# Substitutions in a minibinder against a VapC family ribonuclease

The site considered here, on a VapC toxin family PIN domain ribonuclease from Chloroflexota, mixes nonpolar and aromatic side chains with lysines and glutamates on a largely helical surface. A binder has to cover the nonpolar area while accommodating charges of both signs. All structures and binding outcomes described here come from computation, not measurement.

Target sequence: MSIFIDTSAFLAILNKEDHFHQIAKRTWEEVNLSEEYLICSNYVIIETISLLQKRFGIEALRIFENEVRPIIDIIWIDQTIHHAGMVVVLTTNQRKLSLVDCTSFEILRNIHVEKVFTLDSHFSEQGFNIIPELN

Starting minibinder of 63 residues: MARRARAARGSSPEALASFLLWLLADDEDFTPDSPRFERLFAGYPPELVRNVRRELRRARARR

Co-folded model of the target and the binder:
């Protein structure tokens, strides 16, 4: 079984001062104990790298690249998933949904995962079963 | 090793163990002899677990 991990979870885990750090840390531990496969898309990876570099500097990026990314199975987005995500981006009239989010939603509709590890409420609003429970 | 992935998962038990140590070392109840430690590292190579335990002891002694 697999757990899909989104950018918000990686950021919360890797910044010890993040408001959600403690719950993200406990969720990571639970996922490790479950022995489920951790997956994300290459778009989540590049977004995470970009934000870590911009917001937290090289130390956080080094930890992610050397110690986190190697344990994540990457789904490489193809032209079909990219186009489907972009259609949603262009039709929503709201700038709250990024291309990274919309392509993640397309992947999640095409595969079966146990849960989505995210701190972004957009995933539960799309009907996905998320961890941690937000409230 | 129980965490050894399928061919598509290029995971390293060393990388995962290093990250768990970085993430959890400051938690009061994450100690080298705790049930929490034993559960997390169950199934890891014994030599790796010994090294992680040693590093955790060092990190906690500096506090």
């Amino acid at each position: 079984m697999s757990i899909f991990i989104d950018t918000s979870a990686f950021l919360a885990i890797l910044n010890k001062e993040d408001h959600f750090h403690q719950i993200a840390k406990r969720t990571w531990e639970e996922v490790n104990l479950s022995e489920e496969y951790l997956i994300c898309s290459n778009y989540v990876i590049i977004e995470t790298i970009s934000l870590l570099q911009k917001r937290f500097g090289i130390e956080a990026l080094r930890i992610f690249e050397n110690e986190v990314r190697p344990i994540i199975d990457i789904i490489w987005i193809d032209q079909t998933i990219h186009h489907a995500g972009m259609v949603v981006v262009l039709t929503t009239n709201q700038r709250k949904l990024s291309l990274v989010d919309c392509t993640s939603f397309e992947i999640l509709r095409n595969i079966h995962v146990e849960k989505v590890f995210t701190l972004d409420s957009h995933f539960s609003e799309q009907g996905f079963n998320i961890i941690p429970e937000l409230n | 090793m129980a965490r050894r992935a399928r061919a598509a998962r290029g995971s390293s038990p060393e990388a995962l163990a290093s990250f768990l140590l970085w993430l959890l070392a400051d938690d009061e109840d994450f100690t080298p002899d705790s049930p929490r430690f034993e559960r997390l590292f169950a199934g890891y190579p014994p030599e790796l677990v010994r090294n992680v335990r040693r590093e955790l002891r060092r990190a906690r002694a500096r506090r």

The binder meets the target through two helices and adjoining loops. Each design is made from the running best, initially the starting sequence, and compared with it. Substitutions are always in the binder, and target residues are marked as such.

1. R39M replaces a helix 2 arginine that only grazes target L33. The design is predicted to bind worse. Methionine makes the same marginal contact, so the contacts do not explain the loss.

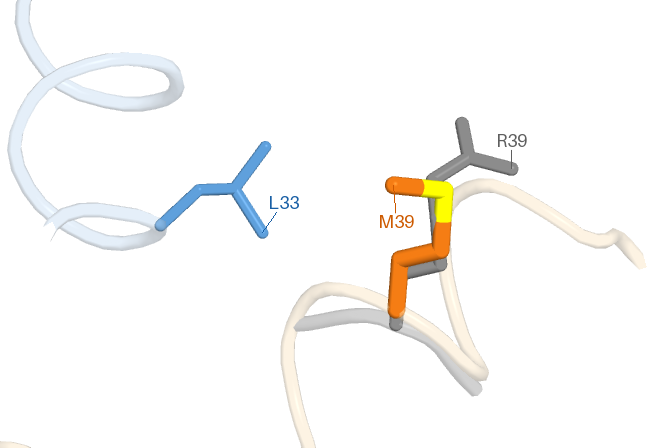
R39M beside target L33, with the old side chain in gray, the new one in orange and the target in blue. Throughout, dashed lines are the polar contacts of just the one model drawn; a bond that most other predictions lack is treated as absent in the text.

2. R36Q changes a helix 2 arginine that lies against target E29 and forms a salt bridge with it. The substitution is computed to be unfavorable, and the binder can no longer be placed reliably. Glutamine can hydrogen bond but is shorter and neutral, which suggests that the charge or reach of arginine matters here.

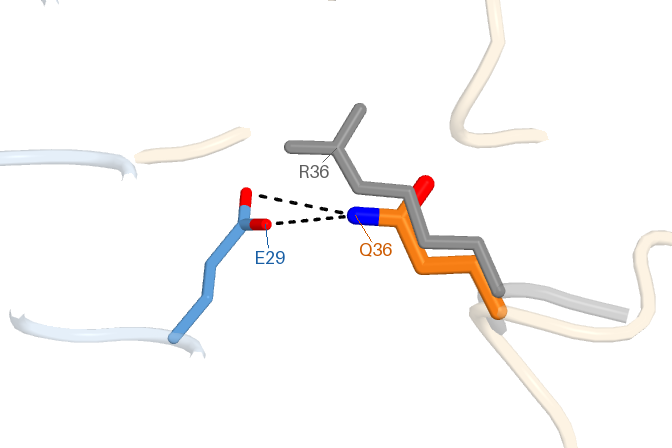
R36Q with target E29.

3. S12N/D26Y/R36Y alters a helix 1 serine that brushes target I71, a loop aspartate paired with target K16, and the arginine paired with target E29. The design underperforms by a wide margin in silico, and its pose is uncertain. Removing two salt bridges at once is a plausible cause, although the three effects cannot be separated.

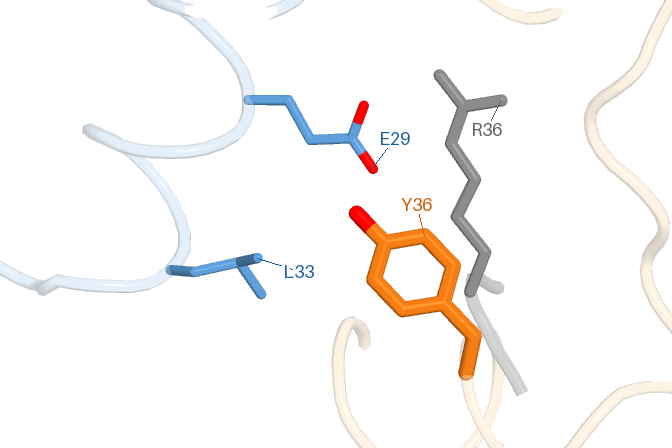
R36Y overlaid on the earlier design's pose, with target E29 and L33.

4. S18R/L23Y/R36N changes the same arginine and two helix 1 residues: S18, which hydrogen bonds to target E67, and L23, which rests on target K25 and W28. Predicted binding is far worse, with no dependable model of the complex. Asparagine cannot keep the salt bridge, and the two larger side chains may add crowding along helix 1.

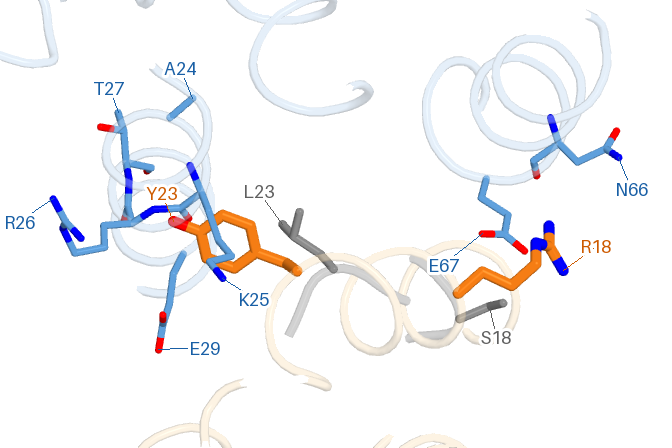
L23Y and S18R overlaid on the earlier pose, with target residues including K25, E29, N66 and E67.

5. S11W/L23A/R36S replaces a helix 1 serine touching target I71, along with the leucine on target K25 and W28 and the arginine at target E29. The combination is computed to be strongly unfavorable, and its contacts cannot be assigned. Alanine offers less nonpolar surface, serine lacks charge and tryptophan needs much more room, so any of the three could contribute.

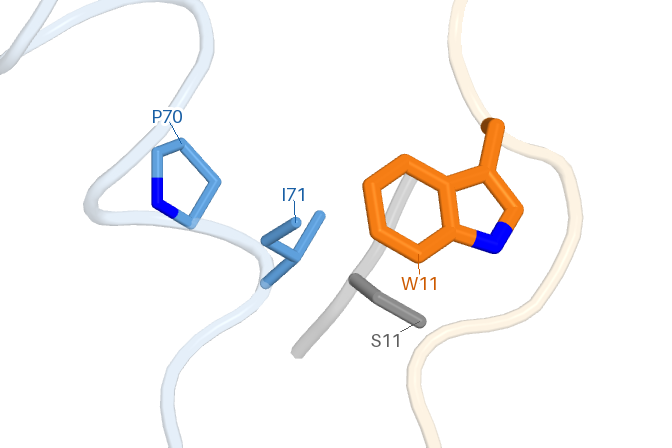
S11W overlaid on the earlier pose, with target P70 and I71.

6. R9L changes an arginine in the N-terminal loop that leans on target Y37. Predicted binding is essentially unchanged, and the substitution is not kept. Leucine makes no persistent contact, but binder A7 now meets target Y37, which may compensate.

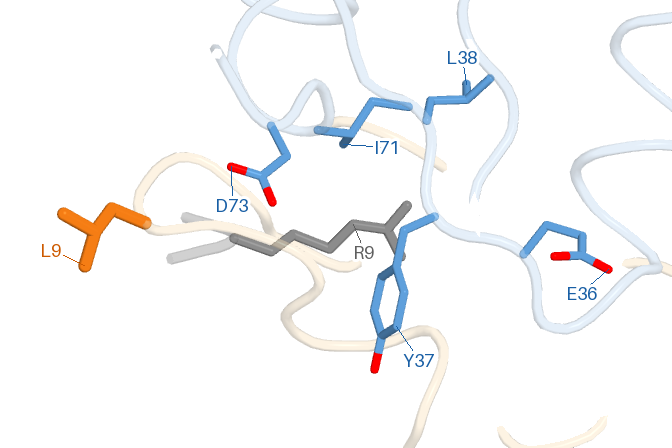
R9L with target E36, Y37, L38, I71 and D73.

7. R3L, in the same loop, replaces an arginine that touches target E35 and hydrogen bonds to its backbone. The substitution is computed to be neutral, and the starting sequence remains the running best. Leucine finds no steady partner, while binder R6 leaves target Y37 and hydrogen bonds to the backbone of target V31 and E36. The loop appears able to trade one attachment for another.

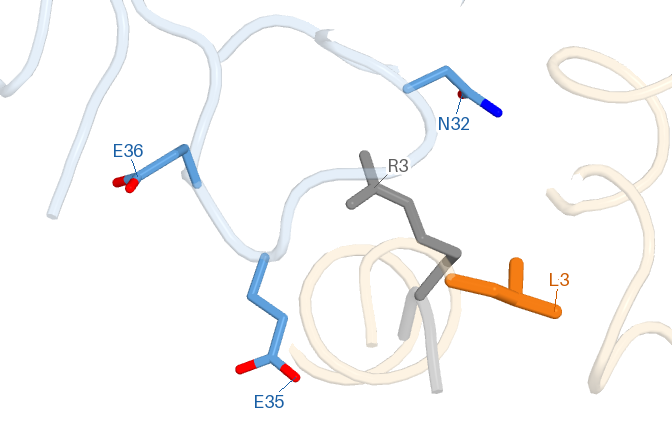
R3L with target N32, E35 and E36.

8. L23F puts an aromatic ring in place of the helix 1 leucine that contacts target K25 and W28. The design is predicted to bind far worse and has no well-defined pose. Both residues are hydrophobic, so the likely difficulty is shape: a larger, rigid ring may not fit where the branched leucine does.

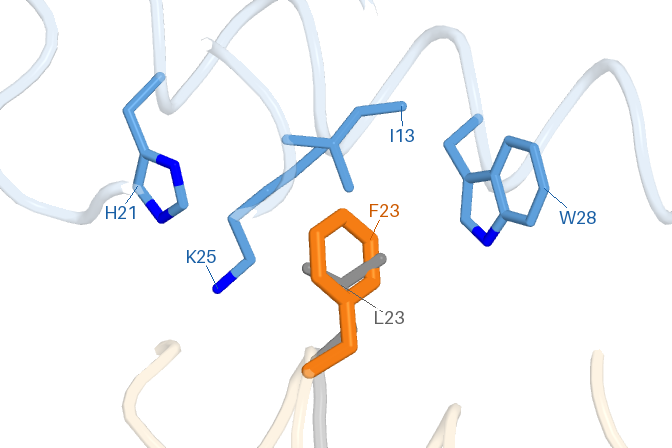
L23F with target I13, H21, K25 and W28.

9. L20F makes the same exchange one helical turn earlier, at a leucine touching target N32. This design outperforms the starting sequence in silico and becomes the running best. Phenylalanine keeps that contact and also reaches target W28 and E29, probably covering surface that leucine leaves open. Elsewhere, binder R6 gains contact with target L38 and a hydrogen bond to the backbone of target E36, and binder R39 settles against target L33. Binder R3 and L40 lose their packing against target E35 and E29, respectively.

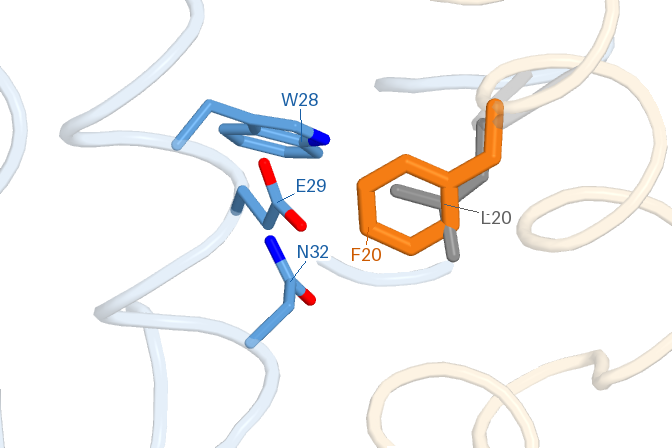
L20F with target W28, E29 and N32.

10. R6Y/L24V/L40I alters the loop arginine engaging target E36, Y37 and L38, a helix 1 leucine on target K25, and a helix 2 leucine on target L33. Together the substitutions are computed to be highly unfavorable. Tyrosine contacts target I71 instead, valine scarcely reaches target K25, and isoleucine moves to target E29. Binder L16 also loses target N32 and I71, and binder S18 its packing against target E67. Helix 1 seems less well seated, though no single substitution can be blamed.

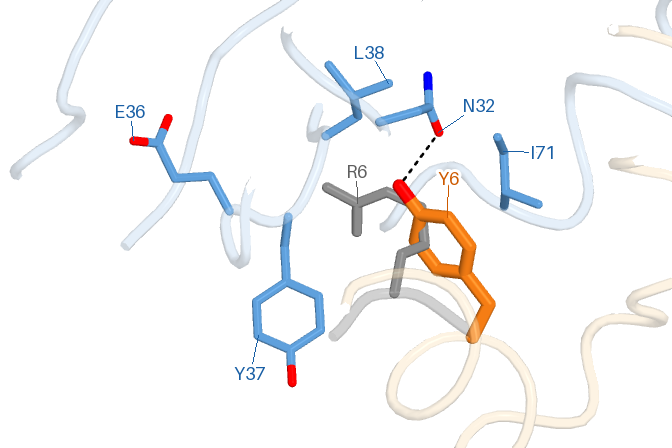
R6Y with target N32, E36, Y37, L38 and I71.

11. L16V shortens a helix 1 leucine in contact with target W28, N32 and I71. The design performs about as well as the running best in silico and is not carried forward. Valine retains only target I71, suggesting that this position's other two contacts add little.

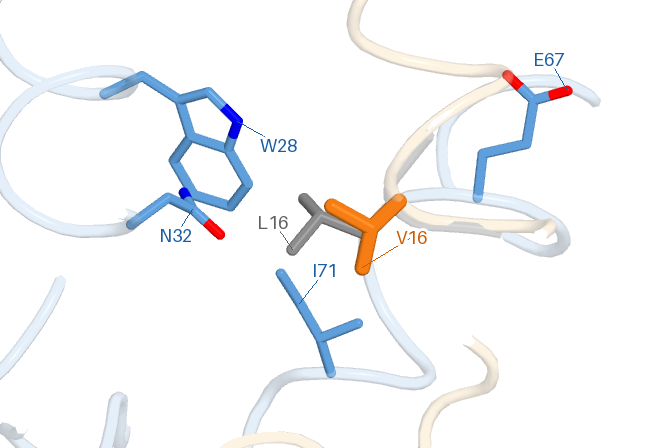
L16V with target W28, N32, E67 and I71.

12. R9L/S11G/R36A replaces the residues touching target Y37, I71 and E29, respectively; binder R36 also lies near the like charge of target R26. Binding is predicted to be much worse, and no reliable pose emerges. Since R9L alone is neutral in the starting sequence, the likelier causes are loss of the salt bridge, despite any relief of repulsion, and a flexible glycine in helix 1.

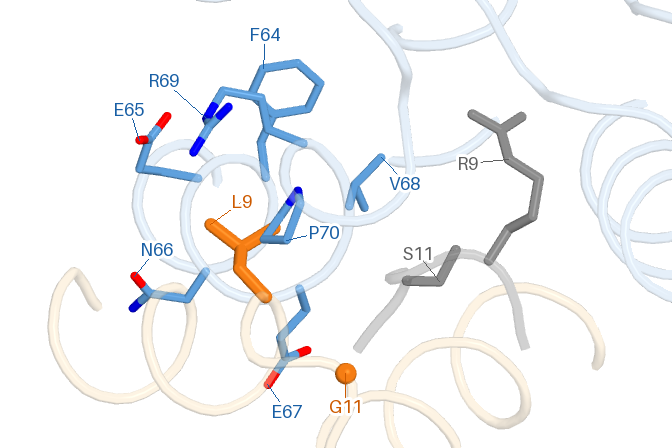
R9L and S11G overlaid on the earlier pose, with target residues F64 through P70.

13. D27N converts the loop aspartate that forms a salt bridge with target K25 into its amide. The design underperforms severely in silico, leaving the binder's placement uncertain. Because asparagine is nearly the same size, the result points to the negative charge as the feature that matters.

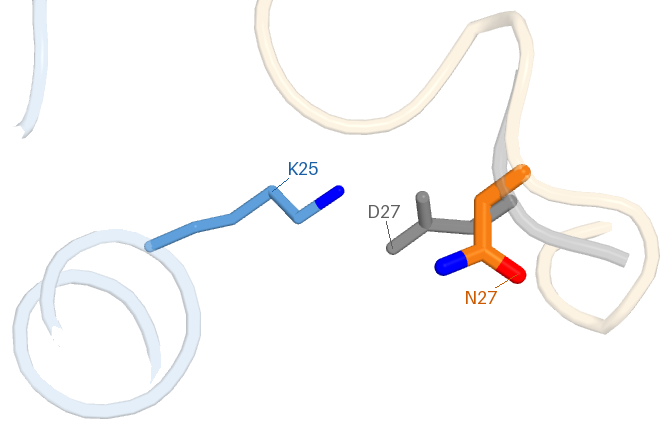
D27N overlaid on the earlier pose, with target K25.

14. L23K introduces a positive charge at the leucine lying against target K25 and W28. It is computed to be very unfavorable, and the model gives no trustworthy contacts. Lysine may be repelled by target K25 and is costly to bury. Taken with L23F, this suggests that the position needs both nonpolar character and a shape close to leucine's.

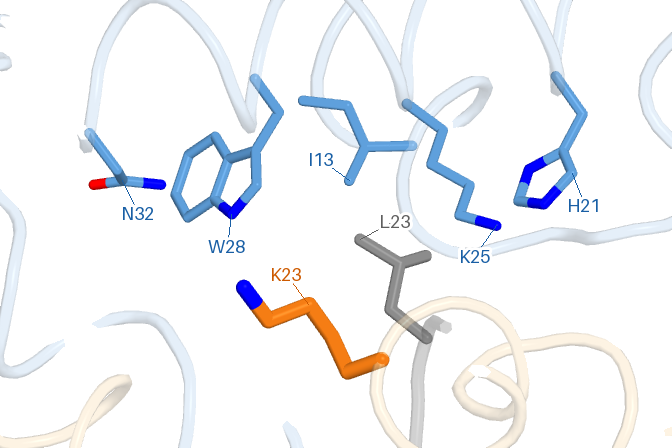
L23K with target I13, H21, K25, W28 and N32.

15. L40H changes the helix 2 leucine that sits against target L33. The design is predicted to bind far worse, with no settled arrangement on the target. A polar imidazole ring is probably a poor replacement in a contact between two leucines.

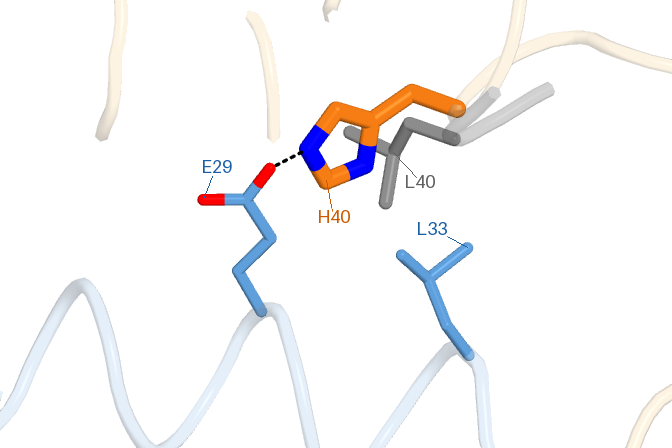
L40H with target E29 and L33.

16. P13R replaces a proline early in helix 1 that has no lasting contact with the target. The substitution is computed to be favorable and joins L20F in the running best. Arginine makes no steady contact either, but the pose shifts: binder R6 loses its hydrogen bond to target E36 and its contact with target L38, and binder R9 leaves target Y37. These losses do not explain the gain. Removing proline may alter the start of the helix, or the added charge may suit the site's glutamates at a distance.

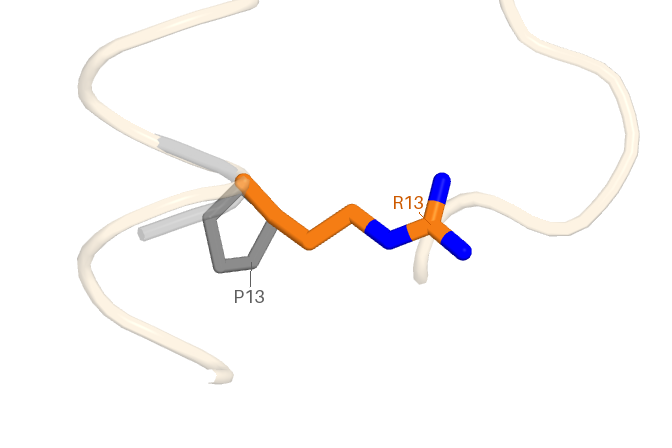
P13R, with no target residue near enough to be drawn.

17. A8L/S12Q/E38Q changes a loop alanine and a helix 2 glutamate, neither in steady contact with the target, and a helix 1 serine that skims target P70 and I71. The design is predicted to bind better, and all three substitutions enter the running best. Binder Q12 hydrogen bonds to the backbone of target P70 and lies against target I71, while binder L8 and Q38 remain without steady partners. The longer reach at position 12 is a plausible explanation, but no design isolates it.

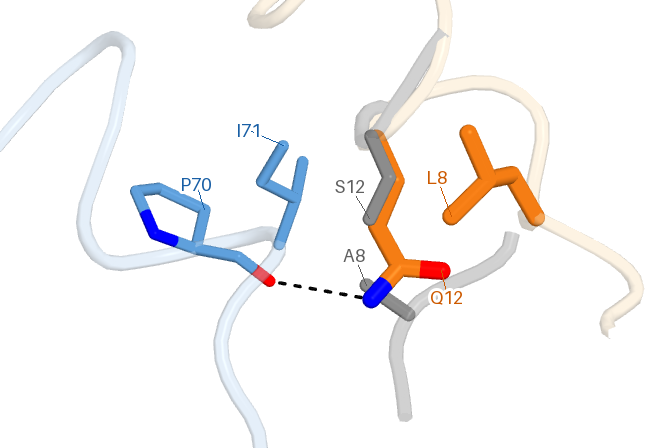
S12Q and A8L with target P70 and I71.

18. A15L/S18E/F20E alters two small helix 1 residues that rest on target E67 and the phenylalanine spanning target W28, E29 and N32. The design greatly underperforms the running best in silico and cannot be positioned with confidence. The new glutamates would face target E67 and E29, so repulsion is a likely factor. Loss of the aromatic ring and added bulk at position 15 may also contribute.

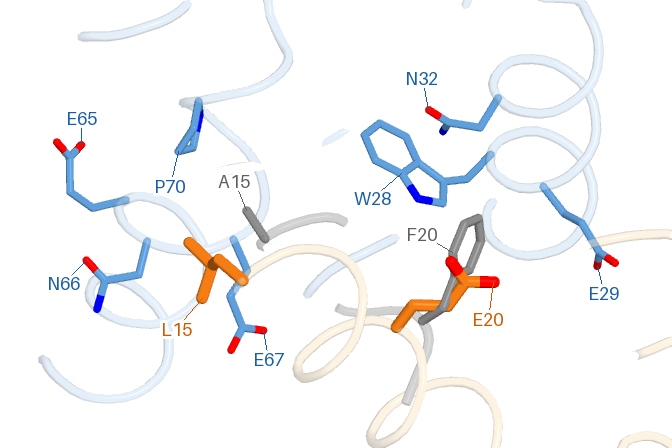
F20E and A15L overlaid on the earlier pose, with target residues including W28, E29, N32 and E67.

The best design overall is design 17, which carries A8L/S12Q/P13R/L20F/E38Q. It is predicted to bind far better than the starting sequence, and its interface is modelled with confidence.

Final sequence: MARRARALRGSQREALASFFLWLLADDEDFTPDSPRFQRLFAGYPPELVRNVRRELRRARARR

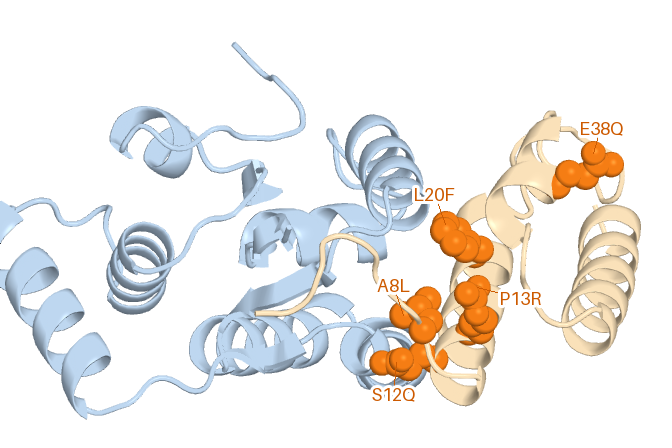
The whole final complex, with the target in pale blue, the binder in pale orange and the side chains that differ from the start as orange spheres.

Against this target, the predictions favor a hydrophobic face on helix 1. At its center, binder F19 contacts target I13, L14, W28, I63, E67 and V68, and binder W22 contacts target L14, K16 and I63; neither is varied, so their importance is inferred from the structure alone. Size preferences along this face are local. Position 20 favors phenylalanine over leucine, position 23 favors leucine over phenylalanine or lysine, and position 16 tolerates valine. On helix 2, leucine is preferred to histidine at position 40, beside target L33.

Around this core, the predictions favor complementary charges: aspartate at position 27 for target K25 and arginine at position 36 for target E29. They also favor arginine over proline at position 13 and over methionine at position 39, for reasons the contacts do not reveal. Glutamine at position 12 reaches the target backbone, though its support comes only from a combined substitution. In the N-terminal loop, binder R6 engages target E35 through L38 in the final model, while positions 3 and 9 each accept leucine. The changes to avoid, on these predictions, are neutralizing position 27 or 36, placing an aromatic ring or positive charge at 23, making 40 polar and, less certainly, setting acidic side chains opposite target E29 and E67.